# Recognition of the methyltransferase RsmD by a helical minibinder

The target is 16S rRNA (guanine(966)-N(2))-methyltransferase RsmD from the Terrabacteria group.

Target sequence: MRVIAGSARGTKLLYPKGAVIRPTSERVRESLFASLGPDVVGSHFCDLYAGGGSVGIEALSRGAASVVFVERNRKCLKALRHNLTNTGLADRAIVVETDLPGSLAEVWQNSGPFGIIFADPPYSTNATRLLEAAAKLTVHSPDTLFLLQCDRHDAVDVPEFRQVKAQEFGDTVVLWYHRR

Starting binder sequence: RTTFAEISAQFLRESATADPEEFDRIVRRLSAQSRALWRELQGSGELDADEEAGAAAFNMLKWAVIRERQ

Structure prediction before any mutation:
Amino acid sequence: MRVIAGSARGTKLLYPKGAVIRPTSERVRESLFASLGPDVVGSHFCDLYAGGGSVGIEALSRGAASVVFVERNRKCLKALRHNLTNTGLADRAIVVETDLPGSLAEVWQNSGPFGIIFADPPYSTNATRLLEAAAKLTVHSPDTLFLLQCDRHDAVDVPEFRQVKAQEFGDTVVLWYHRR
Amino acid sequence: RTTFAEISAQFLRESATADPEEFDRIVRRLSAQSRALWRELQGSGELDADEEAGAAAFNMLKWAVIRERQ
């Protein structure tokens, strides 16, 4: 897979060793960032469950002011750090090696608030727990876009968030939320 | 037509004395205005480096003020 647009366009990204990277990752990133448009430029972006960092790296390449990458998996972190070096984007990146959703408050307190938060948790149960954790935070802005990738058949609903958009990509969806 | 520089100036002026609820409304309204301007320029082929810099400046200003107040 590769960086699609921006200052690092065309740079190849390593996959995390021993992980399967779905072919639709480039399709999702292309559509996601087309819809984000001006919200990316100059933004503070948080890539939760970052993996090899393809989403947060795309944000940096397209002009995000900073990205915080949150990931705990050692193979993912190795790929992420390599990709940040190879794209030349490391100077605007912070890598936080911690568990989610349990550490979300600390990430927010240390590095937030964010304009855009993207999360691709491995299970829909983690997605619900992540939104519940975010709802308890007192430090986010009403303009923060919370973007959640999940299975399109999963019900992810937390009363404190208003879903404002959904983008479908086969069996997956990216759900867009603002805090109520 | 409003410019990104004018949006930034309006943001500074309106947010200077806003309470938290009014600040949230200012952020929502001016962010929507910035997004609408971006879409218009993109659709007309008028997005250039100066317009991109203006949008970036507004977003950076907006988030700097949000972070300062929180």
């Amino acid at each position: 897979m590769r960086v699609i647009a921006g200052s690092a366009r065309g740079t190849k990204l390593l996959y995390p060793k021993g992980a399967v990277i779905r072919p639709t990752s480039e399709r999702v990133r292309e559509s996601l960032f087309a819809s984000l448009g001006p919200d990316v430029v100059g933004s503070h972006f948080c890539d939760l469950y970052a993996g090899g960092g393809s989403v947060g790296i795309e944000a940096l390449s397209r002009g995000a002011a900073s990205v915080v990458f949150v990931e705990r998996n050692r193979k993912c972190l190795k790929a992420l750090r390599h990709n940040l070096t190879n794209t030349g984007l490391a100077d605007r990146a912070i890598v936080v090696e911690t568990d989610l959703p349990g550490s979300l408050a600390e990430v927010w307190q240390n590095s937030g608030p964010f304009g855009i938060i993207f999360a691709d948790p491995p299970y829909s149960t983690n997605a619900t727990r992540l939104l519940e954790a975010a709802a308890k935070l007192t430090v986010h802005s009403p303009d923060t876009l919370f973007l959640l990738q999940c299975d399109r058949h999963d019900a992810v609903d937390v009363p404190e968030f208003r879903q404002v958009k959904a983008q479908e990509f086969g069996d997956t969806v990216v759900l867009w939320y603002h805090r109520r | 037509r409003t410019t990104f520089a004018e949006i930034s100036a309006q943001f500074l002026r309106e947010s200077a004395t806003a309470d938290p609820e009014e600040f949230d409304r200012i952020v929502r309204r001016l962010s929507a205005q910035s997004r609408a301007l971006w879409r218009e320029l993109q659709g007309s082929g008028e997005l250039d480096a100066d317009e991109e810099a203006g949008a970036a400046a507004f977003n950076m200003l907006k988030w700097a003020v949000i972070r300062e107040r929180q």

All structures and binding effects here are model predictions, and experiments might show otherwise.

## Helix 1

The first mutant changes the binder's Thr17 to Ser, which is predicted to be binding-neutral against the parent sequence (the best design so far). Neither side chain makes lasting contact with the target, so losing a methyl group probably matters little. Thr17 stays.

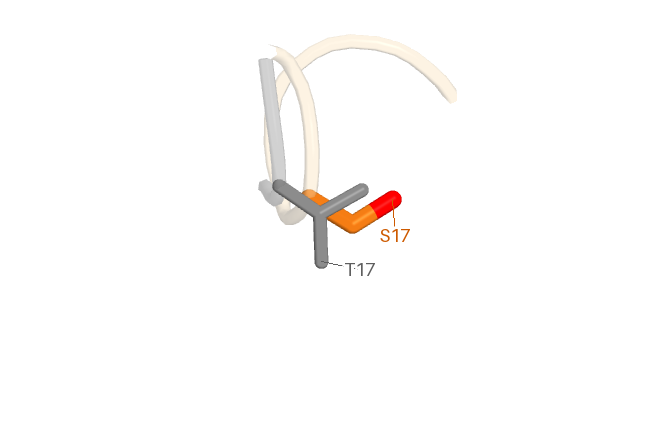
Thr17 to Ser, with the old side chain gray and the new one orange; target residues, blue in the close-ups, are too distant to appear. The close-ups each come from a single predicted structure, whose polar contacts are dashed; the text counts only contacts that most of the models share.

## Around the target's Asp39 and Asp143

The next mutant combines Arg35 to Phe with Arg67 to Gln, and the predicted verdict is strongly detrimental. In the parent, Arg35 of helix 2 lies against the target's Pro38 and forms salt bridges with its Asp39 and Asp143. Arg67 of helix 3 rests on the target's His44 and Pro113 and hydrogen-bonds to the backbone of Ser111 and Pro113. The mutant has no reliable bound structure. Losing the charge that joins two aspartates is a plausible cause, though either change could contribute.

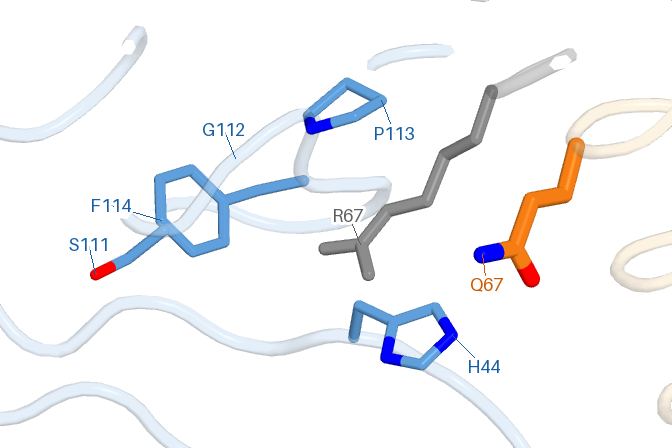
Arg67 to Gln beside the target's His44, Ser111 and Pro113.

In terms of predicted binding, Arg28 to Leu with Ser31 to Asp is a large step backward. Leu28 touches the target's Pro142, as the arginine does. Ser31, however, hydrogen-bonds to the target's Asp143, and its replacement puts one negative charge beside another. The binder's Val27 and Trp63 also lose touch with Asp143. Repulsion is the likeliest explanation, although the changes are not tested apart.

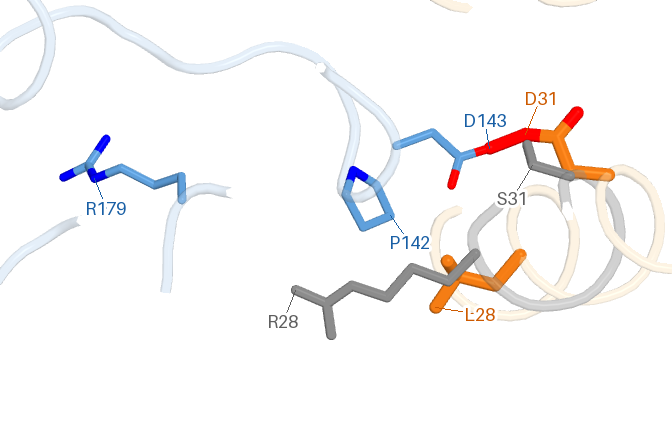
Arg28 to Leu and Ser31 to Asp near the target's Pro142 and Asp143.

For binding to the target, Arg35 to Ile with Asn59 to Lys is predicted to be highly detrimental, and no dependable complex emerges. Isoleucine cannot form the salt bridges of Arg35. In helix 3, Asn59 hydrogen-bonds to the backbone of the target's Pro38 and Val41 and lies against Gly42, a setting that a long, charged lysine may fit poorly. Both arginine and asparagine are retained.

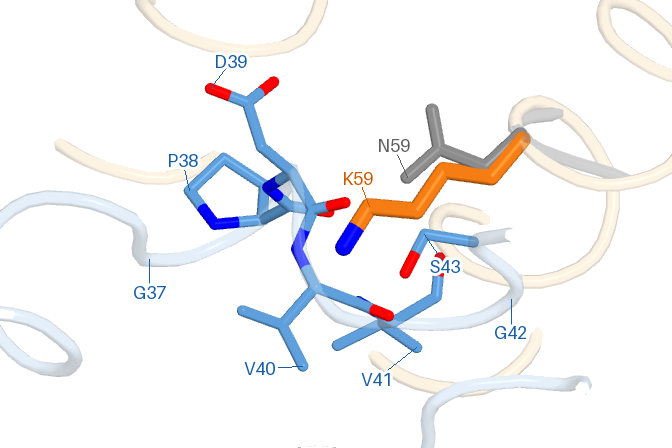
Asn59 to Lys, laid onto the parent's pose, near the target's Pro38, Val41 and Gly42.

## The surfaces at the target's His44 and Pro38

When Trp63 to His is introduced into helix 3, predicted binding is essentially unchanged. The tryptophan spreads across the target's His44, Pro113 to Gly115, Ser141, Asp143 and Thr144, whereas the smaller histidine reaches only His44. The binder's Arg67 also loses its backbone hydrogen bonds, while Val27 and Met60 pick up the target's Pro142 and Ala65, respectively. The contacts do not readily explain why so large a loss is tolerated. Trp63 stays.

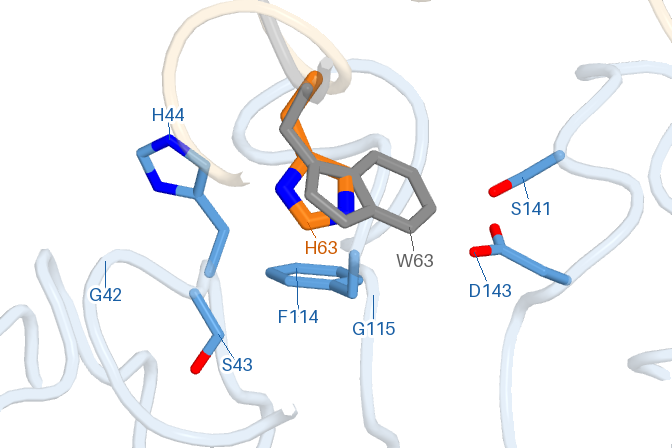
Trp63 to His among the target's His44, Phe114, Gly115 and Asp143.

For Trp38 to Asn with Arg67 to His, the model expects binding to hold. Trp38 of helix 2 covers the target's Gly37, Pro38 and Val41, while asparagine only grazes Pro38. His67 keeps the contact with the target's His44 and the hydrogen bond to the Pro113 backbone, and the binder's Val27 gains Pro142. Neither original side chain seems indispensable here, but the parent sequence stands.

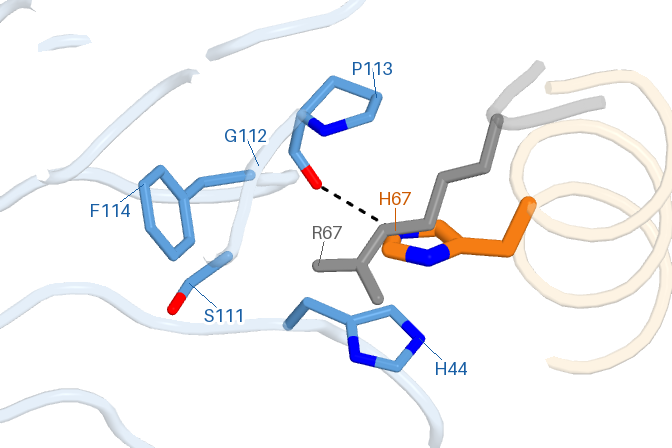
Arg67 to His beside the target's His44, Ser111 and Pro113.

Applied to the parent sequence, Ser34 to Tyr with Trp38 to Tyr favors binding in the model. Ser34 has no steady partner, but Tyr34 reaches the target's Pro38, lying against it and hydrogen-bonding to its backbone. Tyr38, one helical turn away, still covers the target's Pro38 and Val41. Elsewhere, the binder's Met60 gains Ala65 of the target, and Arg67 gives up His44 and its bond to Pro113. Aromatic rings stack well on proline, which may explain the pair's benefit. Both tyrosines are carried forward.

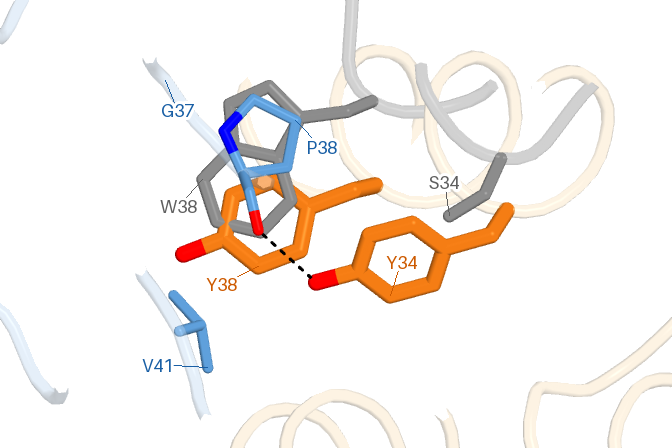
Ser34 to Tyr and Trp38 to Tyr around the target's Gly37, Pro38 and Val41.

## Helix 2, from the target's Pro142 to its Pro38

A mutant pairing Arg28 to Asn with Tyr38 to Gly is judged by the model to bind far more weakly. Asn28 still touches the target's Pro142, but Gly38 offers nothing to Pro38 or Val41, and the binder shifts. Its Tyr34 leaves the target's Pro38 to hydrogen-bond with Asp39, its Ala55 and Ala56 settle on Pro38 and Val41, and its Asp24 loses Pro142. Since asparagine is tolerated at binder position 38 in an earlier parent, lost ring contact may not be the whole story. Glycine could also loosen the helix, and the change at 28 may contribute.

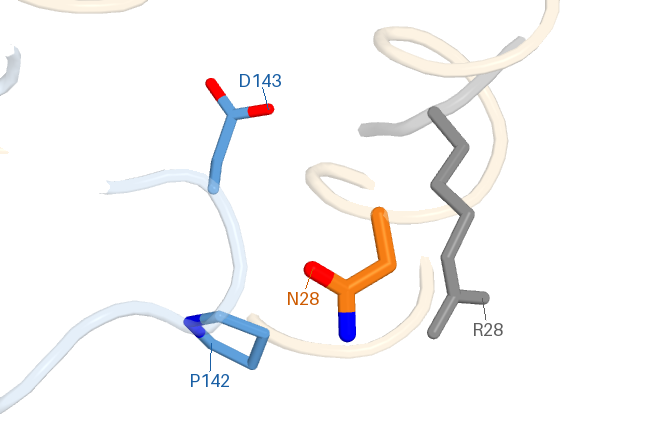
Arg28 to Asn next to the target's Pro142 and Asp143.

Arg35 to Leu with Arg67 to Gln is, by prediction, a major setback, leaving no trustworthy docked arrangement. Leucine cannot pair with the target's Asp39 and Asp143. Glutamine shortens a side chain that in this parent touches the target's Pro113 and hydrogen-bonds to the Gly112 backbone. The tolerance of histidine at 67 points suspicion toward position 35, without settling the matter.

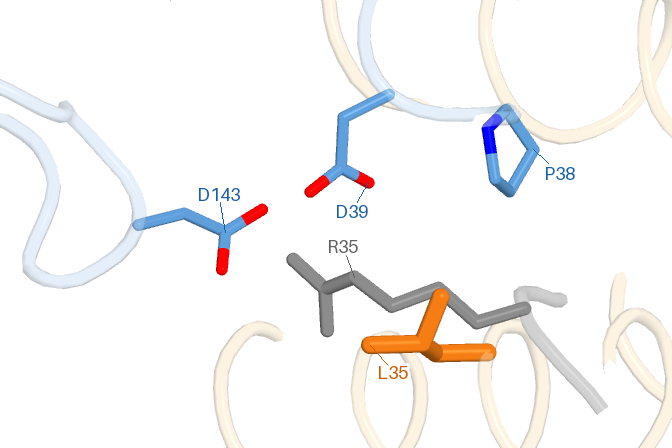
Arg35 to Leu facing the target's Pro38, Asp39 and Asp143.

Tyr34 to Phe together with Arg35 to Phe is likewise expected to be very harmful to binding, and again no convincing complex forms. The first change removes the hydroxyl available to the backbone of the target's Pro38, and the second removes the salt bridges. Every mutant lacking Arg35 fares this way, whatever its partner change, which suggests that a greasy side chain cannot replace a cation between the two aspartates.

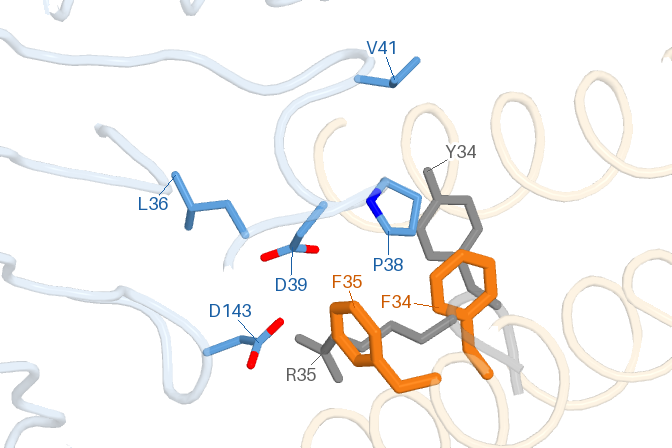
Tyr34 to Phe and Arg35 to Phe near the target's Pro38, Asp39 and Asp143.

## The target's Pro38 to Gly42 segment

When Asn59 to Gln is introduced, predicted binding improves. Glutamine keeps the hydrogen bond to the backbone of the target's Val41, trades the one to Pro38 for one to Asp39, and lies against Val41 as well as Gly42. The binder's Gln70 also gains contact with the target's Pro113. An extra methylene probably lets the neutral amide reach the backbone while fitting more closely. Gln59 joins the parent sequence.

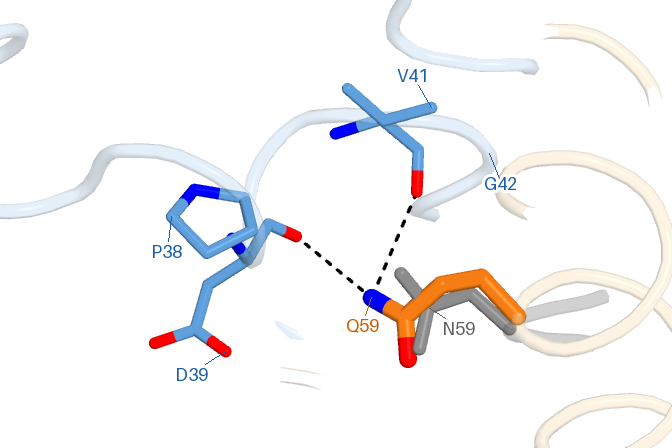
Asn59 to Gln along the target's Pro38, Asp39, Val41 and Gly42.

For Arg39 to Tyr in helix 2, the model expects binding to stay level. Both side chains rest on the target's Pro38, and the binder's Arg67 loses a hydrogen bond to the target's Ser111 backbone. Position 39 appears to supply contact rather than a needed charge. The arginine remains.

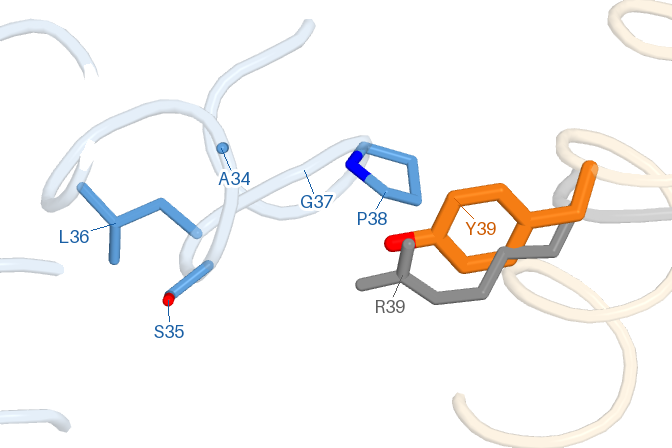
Arg39 to Tyr beside the target's Gly37 and Pro38.

## The edges of the interface

Applied together, Asp24 to Arg and Glu52 to Phe are predicted to favor binding. Glu52 of helix 3 only brushes the target's Val41, whereas Phe52 lies on both Val41 and Gly63. Arg24 of helix 2 touches the target's Pro142, as the aspartate does. The binder's Trp63 gains the target's Pro113, while Arg28 loses Pro142, and Trp63 and Ile66 lose Ser141. The ring plausibly covers nonpolar surface that suits a carboxylate poorly, and a more positive binder may suit the nearby aspartates. The credit cannot be divided, and both changes are kept.

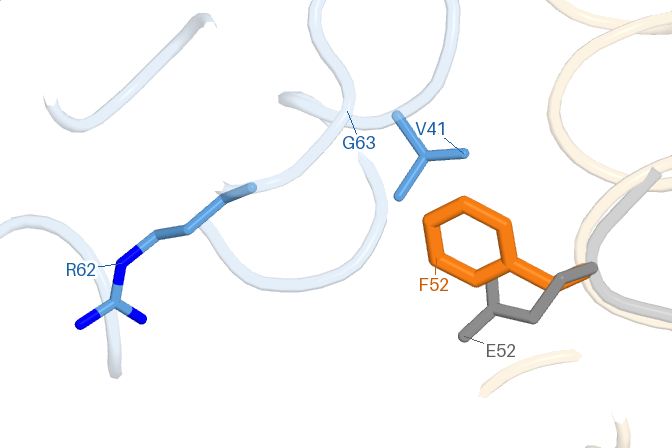
Glu52 to Phe near the target's Val41, Arg62 and Gly63.

Gln70 to Arg, at the binder's C-terminus, proves inconsequential for computed binding. Both residues touch the target's Pro113, but arginine exchanges a hydrogen bond to the His140 backbone for bonds to the backbone of Trp108, Gln109 and Gly112. The binder's Arg67 moves from the target's Gly112 to His44 and the Pro113 backbone, and Trp63 loses Pro113. These exchanges may cancel, or bonds from a mobile chain end may be worth little. Gln70 stays.

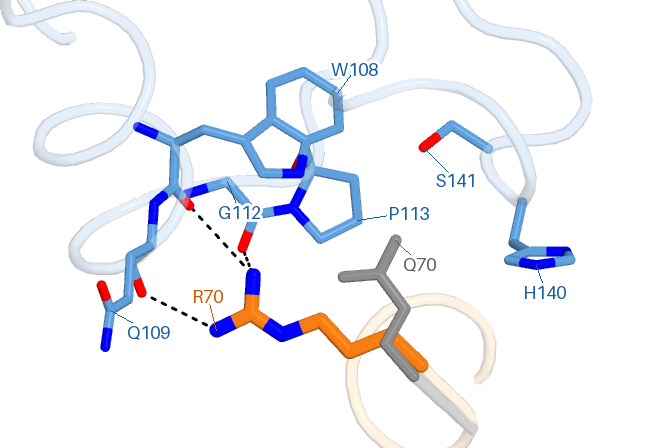
Gln70 to Arg among the target's Trp108, Gln109, Gly112, Pro113 and His140.

## Around the target's Val41

In terms of predicted binding, Tyr38 to Phe is neither a gain nor a loss. Either ring covers the target's Pro38 and Val41, so the hydroxyl seems dispensable. The parent keeps its tyrosine.

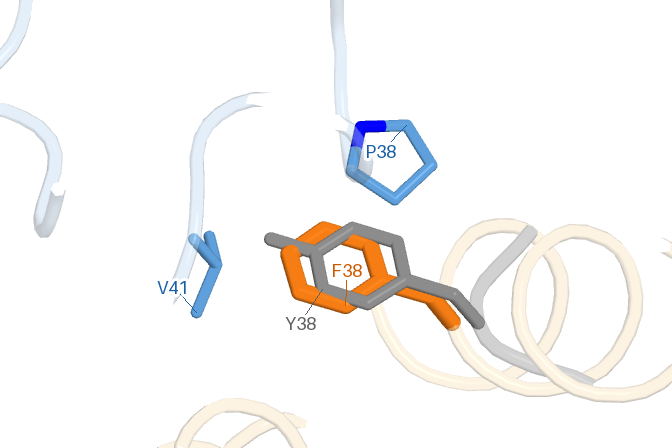
Tyr38 to Phe against the target's Pro38 and Val41.

Ala55 to Ser, in helix 3, is predicted to be severely detrimental to binding. The alanine makes only glancing contact with the target's Val41, yet the mutant has no reliable bound structure. So light a contact does not explain the effect. A hydroxyl may be unwelcome in nonpolar surroundings, or serine may destabilize the helix. Ala55 is retained.

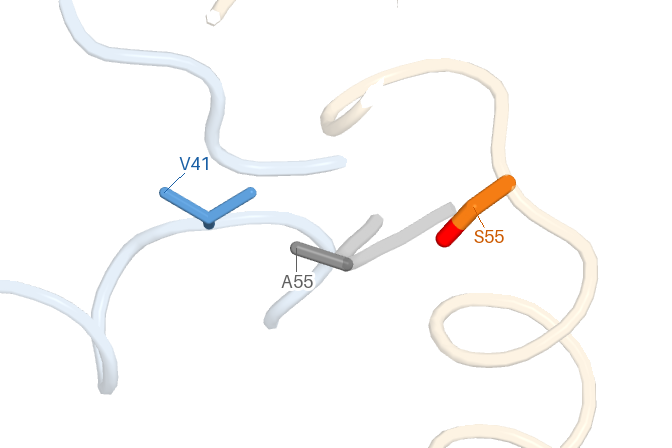
Ala55 to Ser, laid onto the parent's pose, near the target's Val41.

When Phe23 to Leu and Phe52 to His are introduced, modelled binding is weakened. Position 23 of helix 2 has no lasting target contact with either residue. His52 keeps the target's Val41 but loses Gly63, consistent with a preference for a larger, less polar ring, though Leu23 might also disturb the binder's own packing. Both phenylalanines stay.

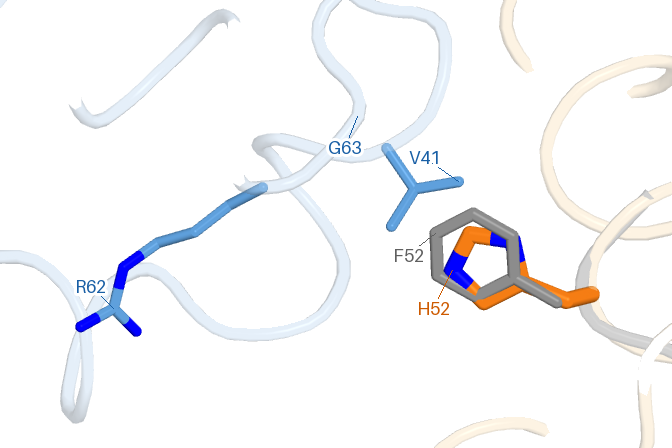
Phe52 to His near the target's Val41, Arg62 and Gly63.

## What the target wants from a binder

The best design carries Asp24 to Arg, Ser34 to Tyr, Trp38 to Tyr, Glu52 to Phe and Asn59 to Gln. It is predicted to bind far better than the starting sequence, through a confidently modelled interface.

Final binder sequence: RTTFAEISAQFLRESATADPEEFRRIVRRLSAQYRALYRELQGSGELDADEFAGAAAFQMLKWAVIRERQ

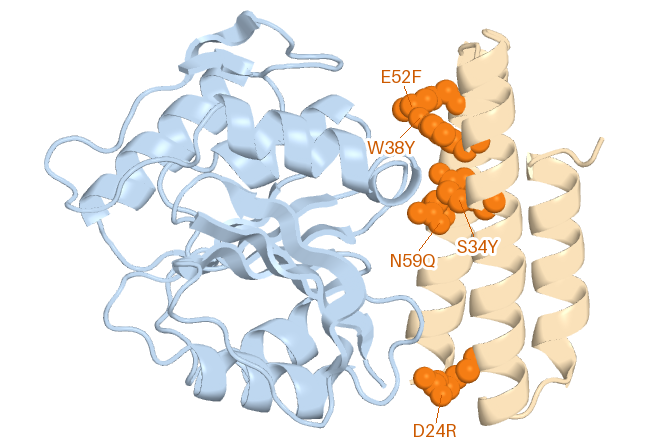
The final complex, with the target pale blue, the binder pale orange and the side chains that differ from the start as orange spheres.

The predictions favor positive and hydrogen-bonding groups at the target's Asp39 and Asp143. The binder's Arg35 bridges both, while Lys62 and Ser31 also engage Asp143. Around the target's Pro38, Val41 and Gly63, they favor aromatic rings on the binder: tyrosine at 34, tyrosine or phenylalanine at 38, and phenylalanine at 52. Position 59 does best with glutamine, whose amide meets the target's backbone, and position 55 with alanine. The binder's Trp63 and Arg67 cover the target's His44 and Pro113 region but tolerate histidine in the starting design, and positions 17, 39 and 70 also show latitude.

The clearest single change to avoid is serine at binder position 55. On the evidence of paired changes, the predictions also disfavor a hydrophobic residue at 35, an acid at 31, glycine at 38, lysine at 59 and histidine at 52.